# Fitting a nanobody to methylenetetrahydrofolate reductase

This site on methylenetetrahydrofolate reductase from Fusobacteriales poses a mixed chemical problem. Methionine, leucine and isoleucine side chains lie among lysines, an arginine and polar loops, so a binder must cover greasy surface without stranding the charged and hydrogen-bonding groups beside it.

The structures and binding effects described here are model predictions and should not be taken for experimental findings.

Target sequence: MKNKVEAGTDFLTSQMFFDNDIFIKFKEKAEKLDIKVPLVAGIMPVTNAKQIKRIIELSKCSVPQKLDKLLEKYGDNPESMKKAGIMYASEQIIELLAYGIKGIHIYTMNKPEIAKEIMKNIEFAR

Starting nanobody: QVQLVESGGGLVQPGRSLRLSCAASGYTFDIFVMAWYRQAPGKQRELVASIFDNGNINYADSVKGRFTISRDNGKNTVYLQMNSLKPEDTAVYYCNVNVDDYWGQGTQVTVSS

Computed backbone of the complex, before any changes:
């Protein structure tokens, strides 16, 4: 487990992920280690192909084939990429909630309308 | 709109230290990642170090053990402590926030005898 508890925080976060299995495995390891602090999943909406490619380079995170195909198909069309990214993030969150994850943080990246649309999509699952 | 102001550069002899800082302003939401890049004459801008809001840090191999990145989330400021400076570290140093396309003017670091 490569994550750490930050000084002065009441929660534990994983490394960056676009594959939910990474966070789910992190949760399982934290439970086996009897870590009591709440877990928070940080969801990065993949709505801008250029920005996401840079984030992948910085974080060195793995990219699921599903996401890679969306970036290839829609990445050159900003409106399509935005809509596909909103749906991808919404599906990530719905799945995590089904696994009992209670702490979700959506990175707005200074575009709060994207986060609002995602929140609308997941309203039923809260 | 984000405004980035880099400072702390200068002319120093090899083996000396500098501390760079970058203040980010105009940002209305949480800063996910802050990073330092550098660009030497005739070369592409390259990543030096990055620090995420969860505390994860990455360094370029050329600076590991010599440079330390840190951030002050209360001030939206990122720092780069540069120790054991080498002539190869000569470049304009830029900070970046949230992997945005916006870049400030940078701060010049020159390491020369």
């Amino acid at each position: 487990m490569k994550n750490k508890v930050e000084a002065g925080t009441d929660f534990l976060t994983s490394q960056m992920f676009f594959d939910n299995d990474i966070f789910i495995k992190f949760k399982e390891k934290a439970e086996k280690l009897d870590i009591k602090v709440p877990l928070v999943a940080g969801i990065m909406p993949v709505t801008n192909a250029k920005q996401i490619k840079r984030i992948i380079e910085l974080s060195k995170c793995s990219v699921p084939q599903k996401l890679d195909k969306l970036l290839e198909k829609y990445g050159d069309n900003p409106e399509s990429m935005k809509k596909a990214g909103i749906m991808y993030a919404s599906e990530q969150i719905i799945e995590l909630l089904a696994y009992g994850i209670k702490g979700i943080h959506i990175y707005t990246m200074n575009k709060p309308e994207i986060a609002k649309e995602i929140m609308k999509n997941i309203e039923f699952a809260r | 709109q984000v405004q980035l102001v880099e400072s702390g550069g200068g002319l120093v002899q090899p083996g000396r230290s500098l501390r760079l800082s970058c203040a980010a302003s105009g940002y209305t939401f949480d800063i996910f990642v802050m990073a330092w890049y550098r660009q030497a004459p005739g070369k592409q801008r390259e990543l030096v170090a990055s620090i995420f809001d969860n505390g994860n840090i990455n360094y370029a191999d050329s600076v590991k053990g010599r440079f330390t990145i840190s951030r002050d989330n209360g001030k939206n400021t990122v720092y780069l402590q540069m120790n054991s400076l080498k002539p190869e570290d000569t470049a304009v140093y830029y900070c970046n926030v949230n992997v945005d396309d916006y870049w400030g003017q940078g701060t010049q670091v020159t390491v020369s005898s």

Numbering runs sequentially along each chain and follows no antibody scheme. Each mutant is made from, and compared with, the template, meaning the best design so far. Replacements are always in the binder.

## Y27S

If we make Y27S, do we lose affinity?

Prediction: No, affinity is about the same. In CDR1, Y27 rests against target N110, whereas the shorter serine finds no lasting partner. The ring's contact appears to contribute little. The template keeps tyrosine.

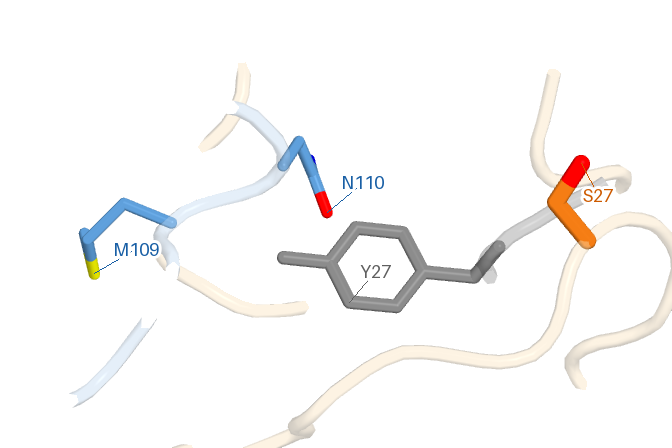
Y27S near target M109 and N110, with the old side chain in gray, the new one in orange and target residues in blue. Throughout, dashed lines are the polar contacts of just the one model drawn; the text counts only contacts that most of the models share.

## V99S

What would you expect V99S to do to the strength of binding, if anything?

Prediction: Probably strengthen it. V99, in CDR3, lies against the target helix at R54, I55 and L58. Serine keeps only the R54 contact but adds a hydrogen bond to it involving the backbone, while binder F29 leaves target N110. A smaller residue may let the loop settle into that bond. This mutant becomes the template.

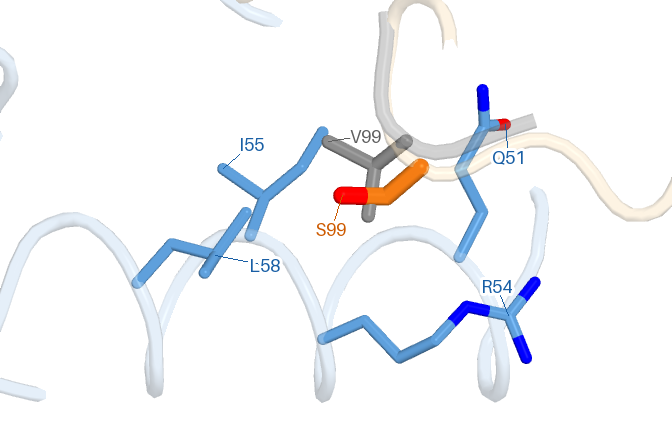
V99S beside target Q51, R54, I55 and L58.

## T28Q/F32R/S99D

Could you say whether T28Q/F32R/S99D is a favourable change for binding the target?

Prediction: No, strongly unfavourable. In CDR1, F32 sits among target M16, M44, I55 and Y107. Arginine hydrogen-bonds to Y107 but gives up I55 and brings charge into a greasy patch. D99 exchanges the backbone hydrogen bond with target R54 for a salt bridge, and position 28 loses a faint touch on target N110. Burying charge may be costly, but the three replacements cannot be judged separately.

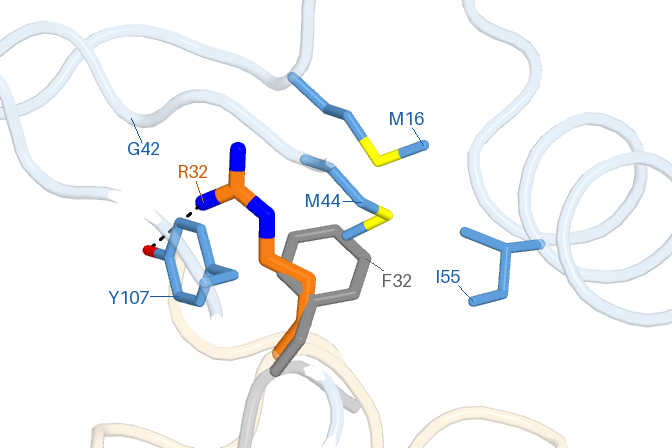
F32R among target M16, G42, M44, I55 and Y107.

## S99N

Would the S99N mutant bind more tightly or more loosely than the template?

Prediction: Much more loosely. Serine hydrogen-bonds to target R54 through the backbone, but with asparagine no reliable bound structure emerges. The larger amide may fit poorly against the helix, though there are no trustworthy contacts to confirm this.

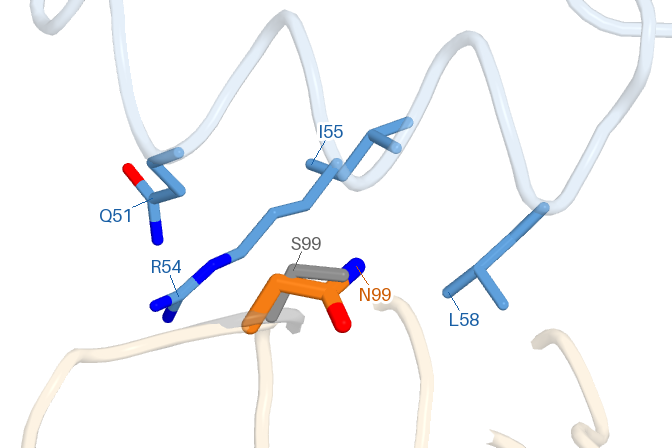
S99N with target Q51, R54, I55 and L58.

## S99T

Gain, loss or no change from S99T?

Prediction: Loss. Threonine preserves serine's interactions with target R54, reaches I55 and hydrogen-bonds to the backbone of Q51. Binder F32 and S50 also pick up target M109 and L58, respectively. These added contacts do not explain the decline.

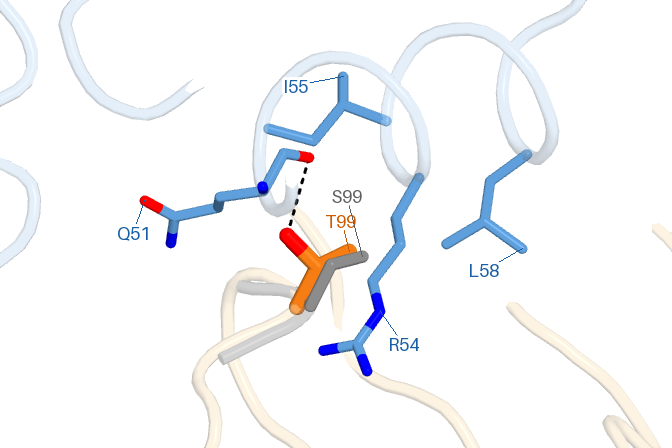
S99T alongside target Q51, R54, I55 and L58.

## D53S

Do we lose affinity by making D53S?

Prediction: Yes, affinity falls. D53, in CDR2, both hydrogen-bonds to target Y107 and lies against it. Serine keeps the bond without the packing, and a new hydrogen bond from binder N54 to target Q15 does not compensate. The acid's greater reach, or its charge near target K4, may be what matters.

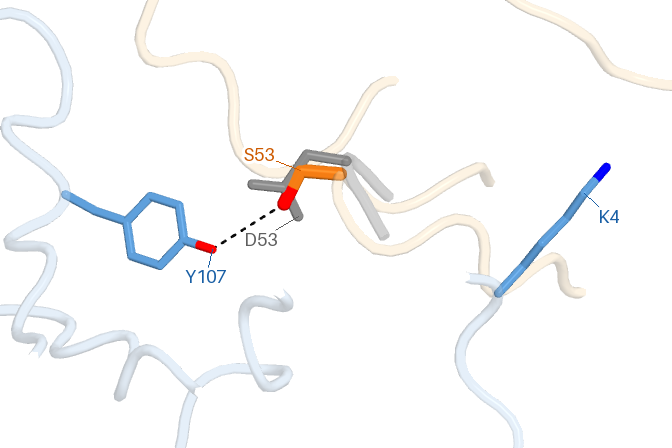
D53S near target K4 and Y107.

## F32L/N54A/I57T

How would you expect F32L/N54A/I57T to affect the strength of binding?

Prediction: Probably strengthen it. Leucine keeps phenylalanine's contacts with target M16, M44, I55 and Y107. In CDR2, A54 only grazes the target, as asparagine does, and neither residue at 57 makes lasting contact.

Nearby, binder F52 gains target M16 and I55, and binder S50 gains target L58, although binder N58 loses its hydrogen bond to the L58 backbone. Smaller side chains may let CDR2 close in, but no single replacement can take the credit. All three pass into the new template.

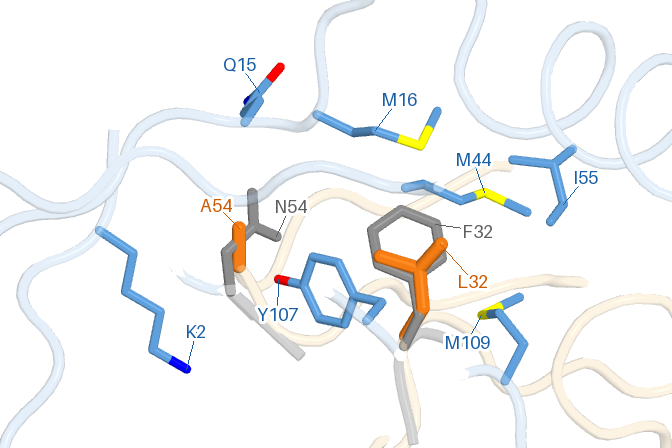
F32L and N54A with target K2, Q15, M16, M44, I55, Y107 and M109.

## D30S

Is D30S a favourable change for binding?

Prediction: Neutral, neither helpful nor harmful. D30, in CDR1, forms a salt bridge with target K4, hydrogen-bonds to H105 and touches Y107. Serine retains only the H105 bond, and binder D53 ends up near the like charge of target E6. The salt bridge seems dispensable, perhaps because water competes for it. Aspartate stays.

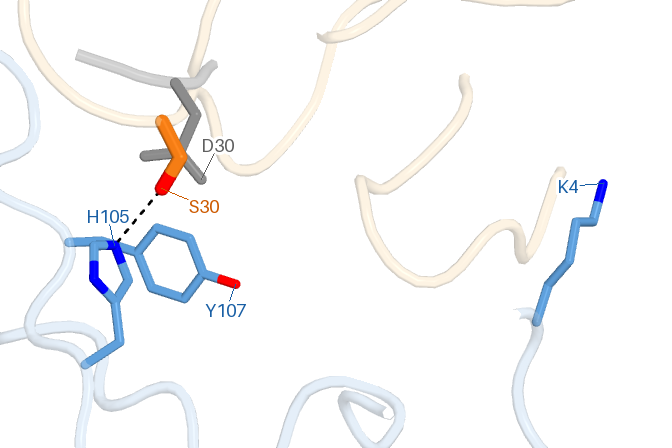
D30S beside target K4, H105 and Y107.

## F52E

Does the F52E mutant hold the target more tightly or more loosely than the template does?

Prediction: More loosely. In CDR2, the F52 ring spans target M16, I55, L58 and S59, while glutamate reaches only M16. Binder L32 also loses target I55, and binder N56 loses target Q15. Binder N58 regains its bond to the backbone of target L58, but a carboxylate is probably a poor cover for this hydrophobic surface.

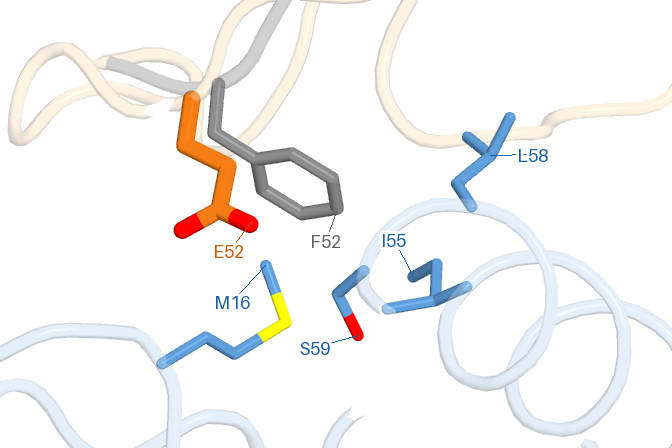
F52E against target M16, I55, L58 and S59.

## S99N with F32L/N54A/I57T in place

Gain, loss or no change from S99N on the current template?

Prediction: A large loss. Here serine rests on target R54 and I55. Asparagine keeps both, adds Q51 and hydrogen-bonds to its backbone, but binder F52 and N56 lose target M16 and Q15, respectively. Accommodating the amide may shift the binder at the expense of CDR2.

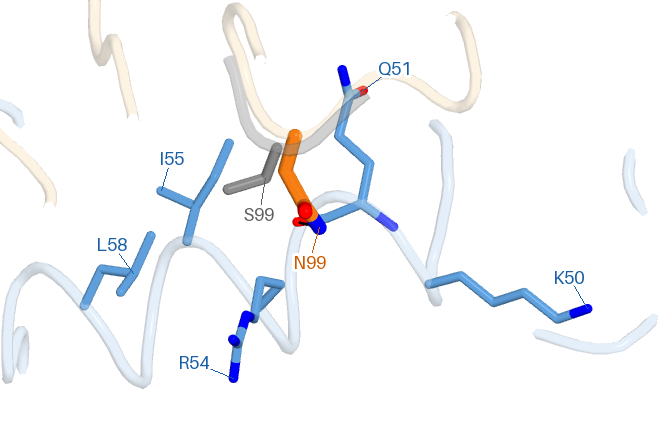
S99N near target K50, Q51, R54, I55 and L58.

## S99V

If we go back to valine with S99V, do we lose affinity?

Prediction: No, affinity is essentially kept. Valine touches target R54 and I55 just as serine does. Serine's earlier advantage therefore seems to depend on the surrounding residues, and its hydroxyl is not essential here. The template keeps serine.

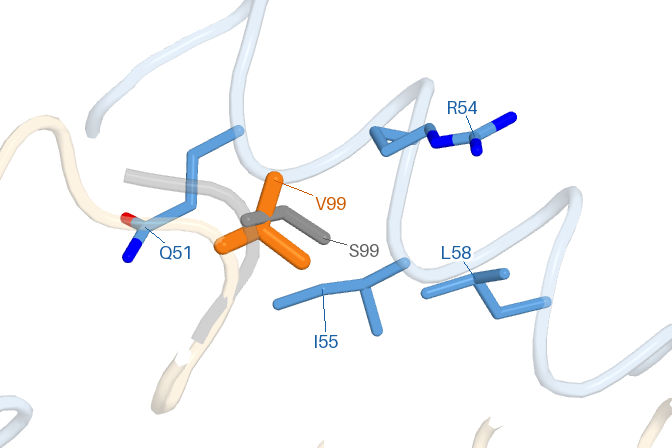
S99V beside target Q51, R54, I55 and L58.

## Y27V/N58R/N98G

What is Y27V/N58R/N98G likely to do to binding strength?

Prediction: Probably weaken it. V27 no longer reaches target N110. In CDR2, N58 hydrogen-bonds to target K60, whereas arginine bonds to the backbone of target E57 and sets its positive charge beside K60. In CDR3, glycine gives up N98's backbone hydrogen bond to target Q51 and its packing against M109.

Binder F29 and D30 gain contacts, but L32 and F52 both lose target I55, and L32 also loses M44. The hydrophobic centre seems to loosen, though the cause is not isolated.

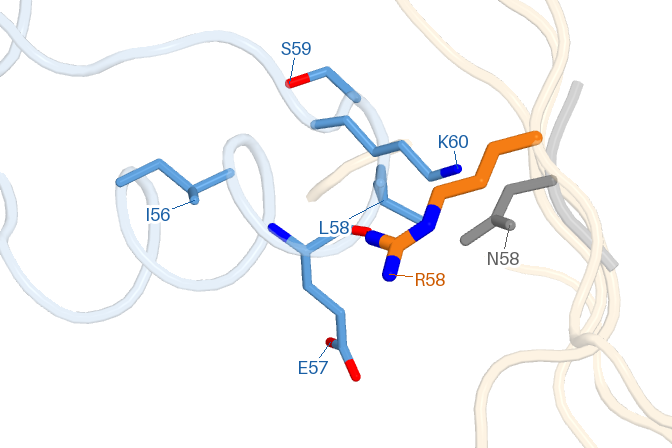
N58R with target I56, E57, L58, S59 and K60.

## T28D/L32T/N58S

Would you call T28D/L32T/N58S favourable for binding?

Prediction: No, very unfavourable. Threonine at 32 keeps target M44 and Y107 but loses leucine's contacts with M16 and I55. S58 drops the hydrogen bond to target K60, and D28 merely skims the target loop around N110, where T28 has no firm partner. Binder D53 also stops packing against target Y107. An underfilled hydrophobic patch is a plausible cause, although the other replacements may contribute.

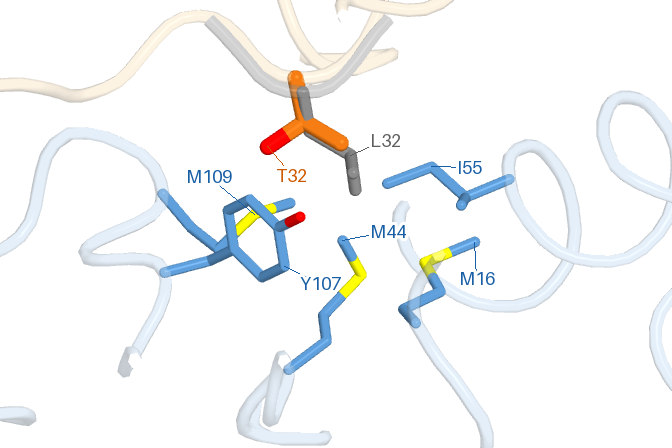
L32T among target M16, M44, I55, Y107 and M109.

## F29L/S50E/N58V

Tighter or looser than the template: how does F29L/S50E/N58V bind?

Prediction: Far looser. In the template, F29 touches target T108, S50 in CDR2 touches target L58, and N58 hydrogen-bonds to target K60. The mutant cannot be placed on the target with confidence, so its contacts are unknown. Glutamate could crowd L58 with charge, and valine's side chain cannot hydrogen-bond, but these explanations remain conjecture.

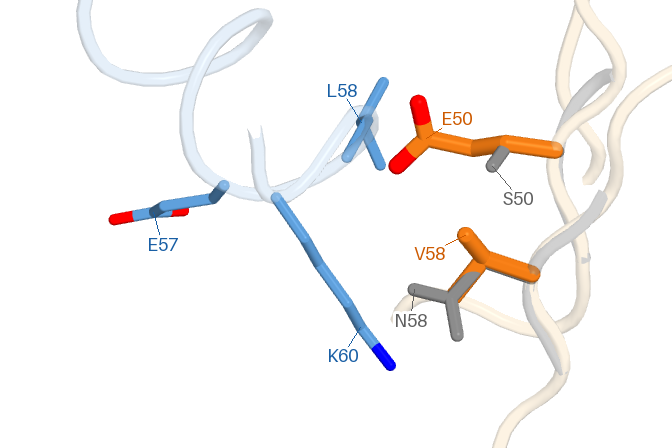
N58V and S50E laid onto the template's pose, with target E57, L58 and K60.

## S99H

Gain, loss or no change from S99H?

Prediction: Loss. Histidine keeps serine's contact with target R54 but trades I55 for L58. Binder V33 and N58 gain contacts on that helix, while binder S50, F52 and N56 lose target L58, M16 and Q15, respectively. As with asparagine, a larger residue here appears to disturb CDR2.

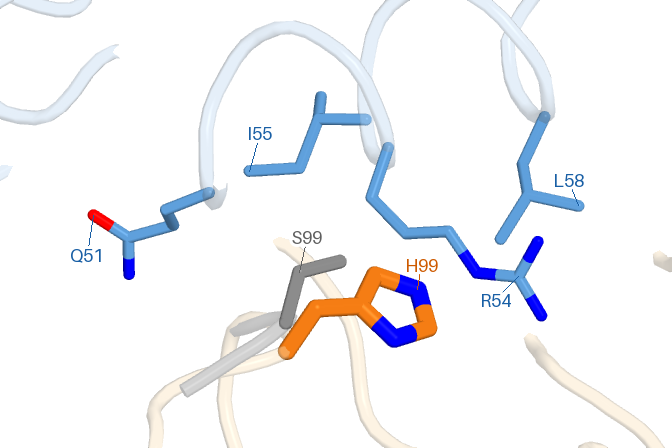
S99H against target Q51, R54, I55 and L58.

## N98L

If we make N98L, does affinity suffer?

Prediction: Yes, it falls sharply. Leucine still touches target M109 and adds R54, but N98's backbone hydrogen bond to target Q51 disappears. Neighbouring binder S99 comes away from target R54 and I55, and new contacts elsewhere do not make up for it. Asparagine probably helps hold CDR3 in a shape that suits the helix.

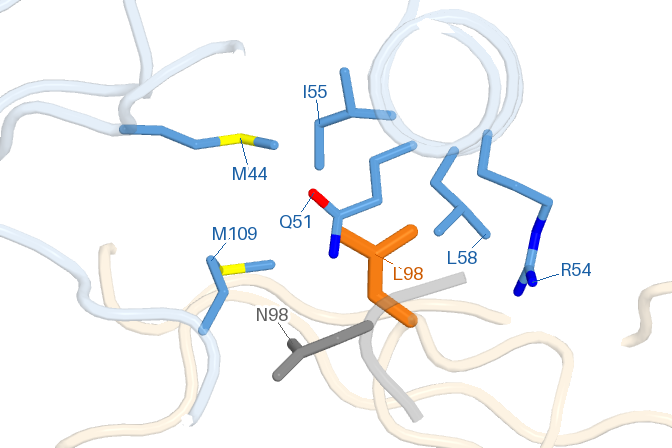
N98L with target M44, Q51, R54, I55, L58 and M109.

## N58R

What would you expect N58R alone to do to binding strength?

Prediction: Probably nothing much. The hydrogen bond to target K60 gives way to one with the backbone of E57, and arginine lies along target L58 and K60. This may offset both the repulsion from K60 and binder F52's loss of target M16. The result points to Y27V, N98G or the combination as the source of the earlier triple mutant's decline. Asparagine stays.

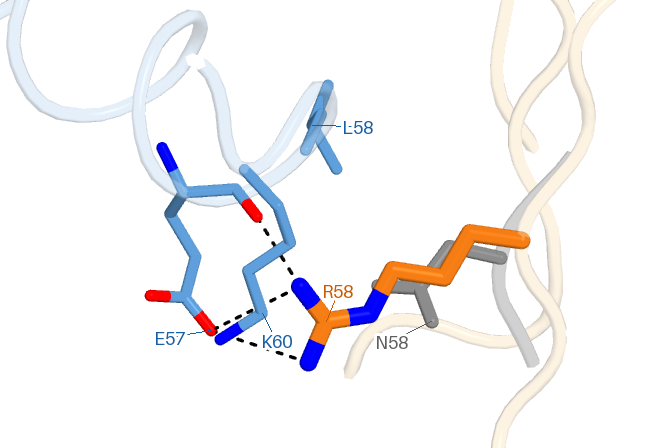
N58R beside target E57, L58 and K60.

## D53E

Could you say whether D53E favours binding?

Prediction: It is neutral. Glutamate loses aspartate's salt bridge with target K4 but still hydrogen-bonds to Y107 and packs against it, while binder D30 gains packing with target H105. Together with D53S, this suggests that full contact with Y107 matters more than the salt bridge. The template keeps aspartate.

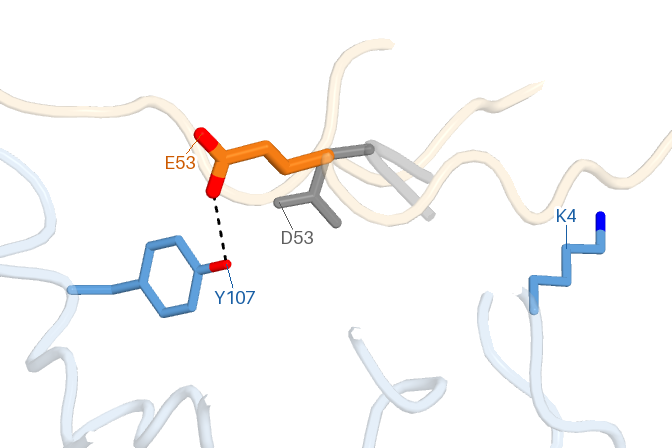
D53E near target K4 and Y107.

## F29H

Would the F29H mutant bind more tightly or more loosely than the template?

Prediction: More tightly. In CDR1, F29 leans on target T108, whereas histidine has no persistent partner, and neighbouring binder D30 gains packing with target H105. A more polar ring may suit an exposed position, but the contacts offer no clear explanation. F29H is carried forward.

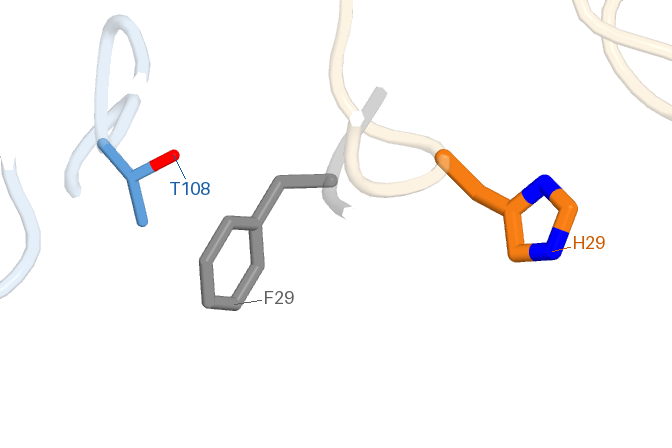
F29H near target T108.

## F29H/F32L/N54A/I57T/V99S

The best design overall carries these five replacements. It is predicted to bind far better than the starting nanobody, and its interface is modelled with confidence.

Final sequence: QVQLVESGGGLVQPGRSLRLSCAASGYTHDILVMAWYRQAPGKQRELVASIFDAGNTNYADSVKGRFTISRDNGKNTVYLQMNSLKPEDTAVYYCNVNSDDYWGQGTQVTVSS

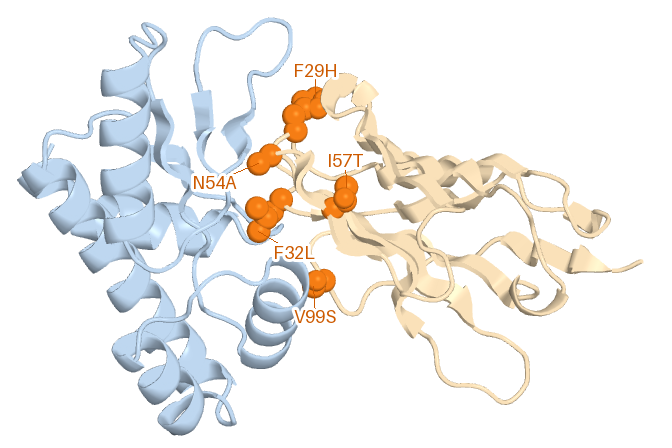
The whole final complex, with the target in pale blue, the binder in pale orange and side chains that differ from the start as orange spheres.

## What does this target want from a binder?

The predictions favour hydrophobic side chains at the centre. Binder L32 covers target M16, M44, I55 and Y107, while binder F52 covers target I55, L58 and S59, with S50 and framework L47 also meeting L58. Glutamate at 52 fares poorly, as do the combined mutants carrying arginine or threonine at 32.

Around that centre, they favour an acid at binder position 53, either aspartate or glutamate, that both packs against and hydrogen-bonds to target Y107. In CDR3 they favour asparagine over leucine at 98, preserving the backbone bond to target Q51. Position 99 does best with serine, or equally with valine in the later template. Asparagine, histidine and even threonine are best avoided there, so size is not the whole story. Binder D101 forms salt bridges with target K50 and R54, though its contribution is untested.

The rim is more forgiving: serine at binder position 27 or 30 and arginine at 58 each leave predicted binding about the same, and histidine is preferred to phenylalanine at 29. Overall, the predictions favour keeping the hydrophobic centre and CDR3 well seated over adding hydrogen bonds or salt bridges for their own sake.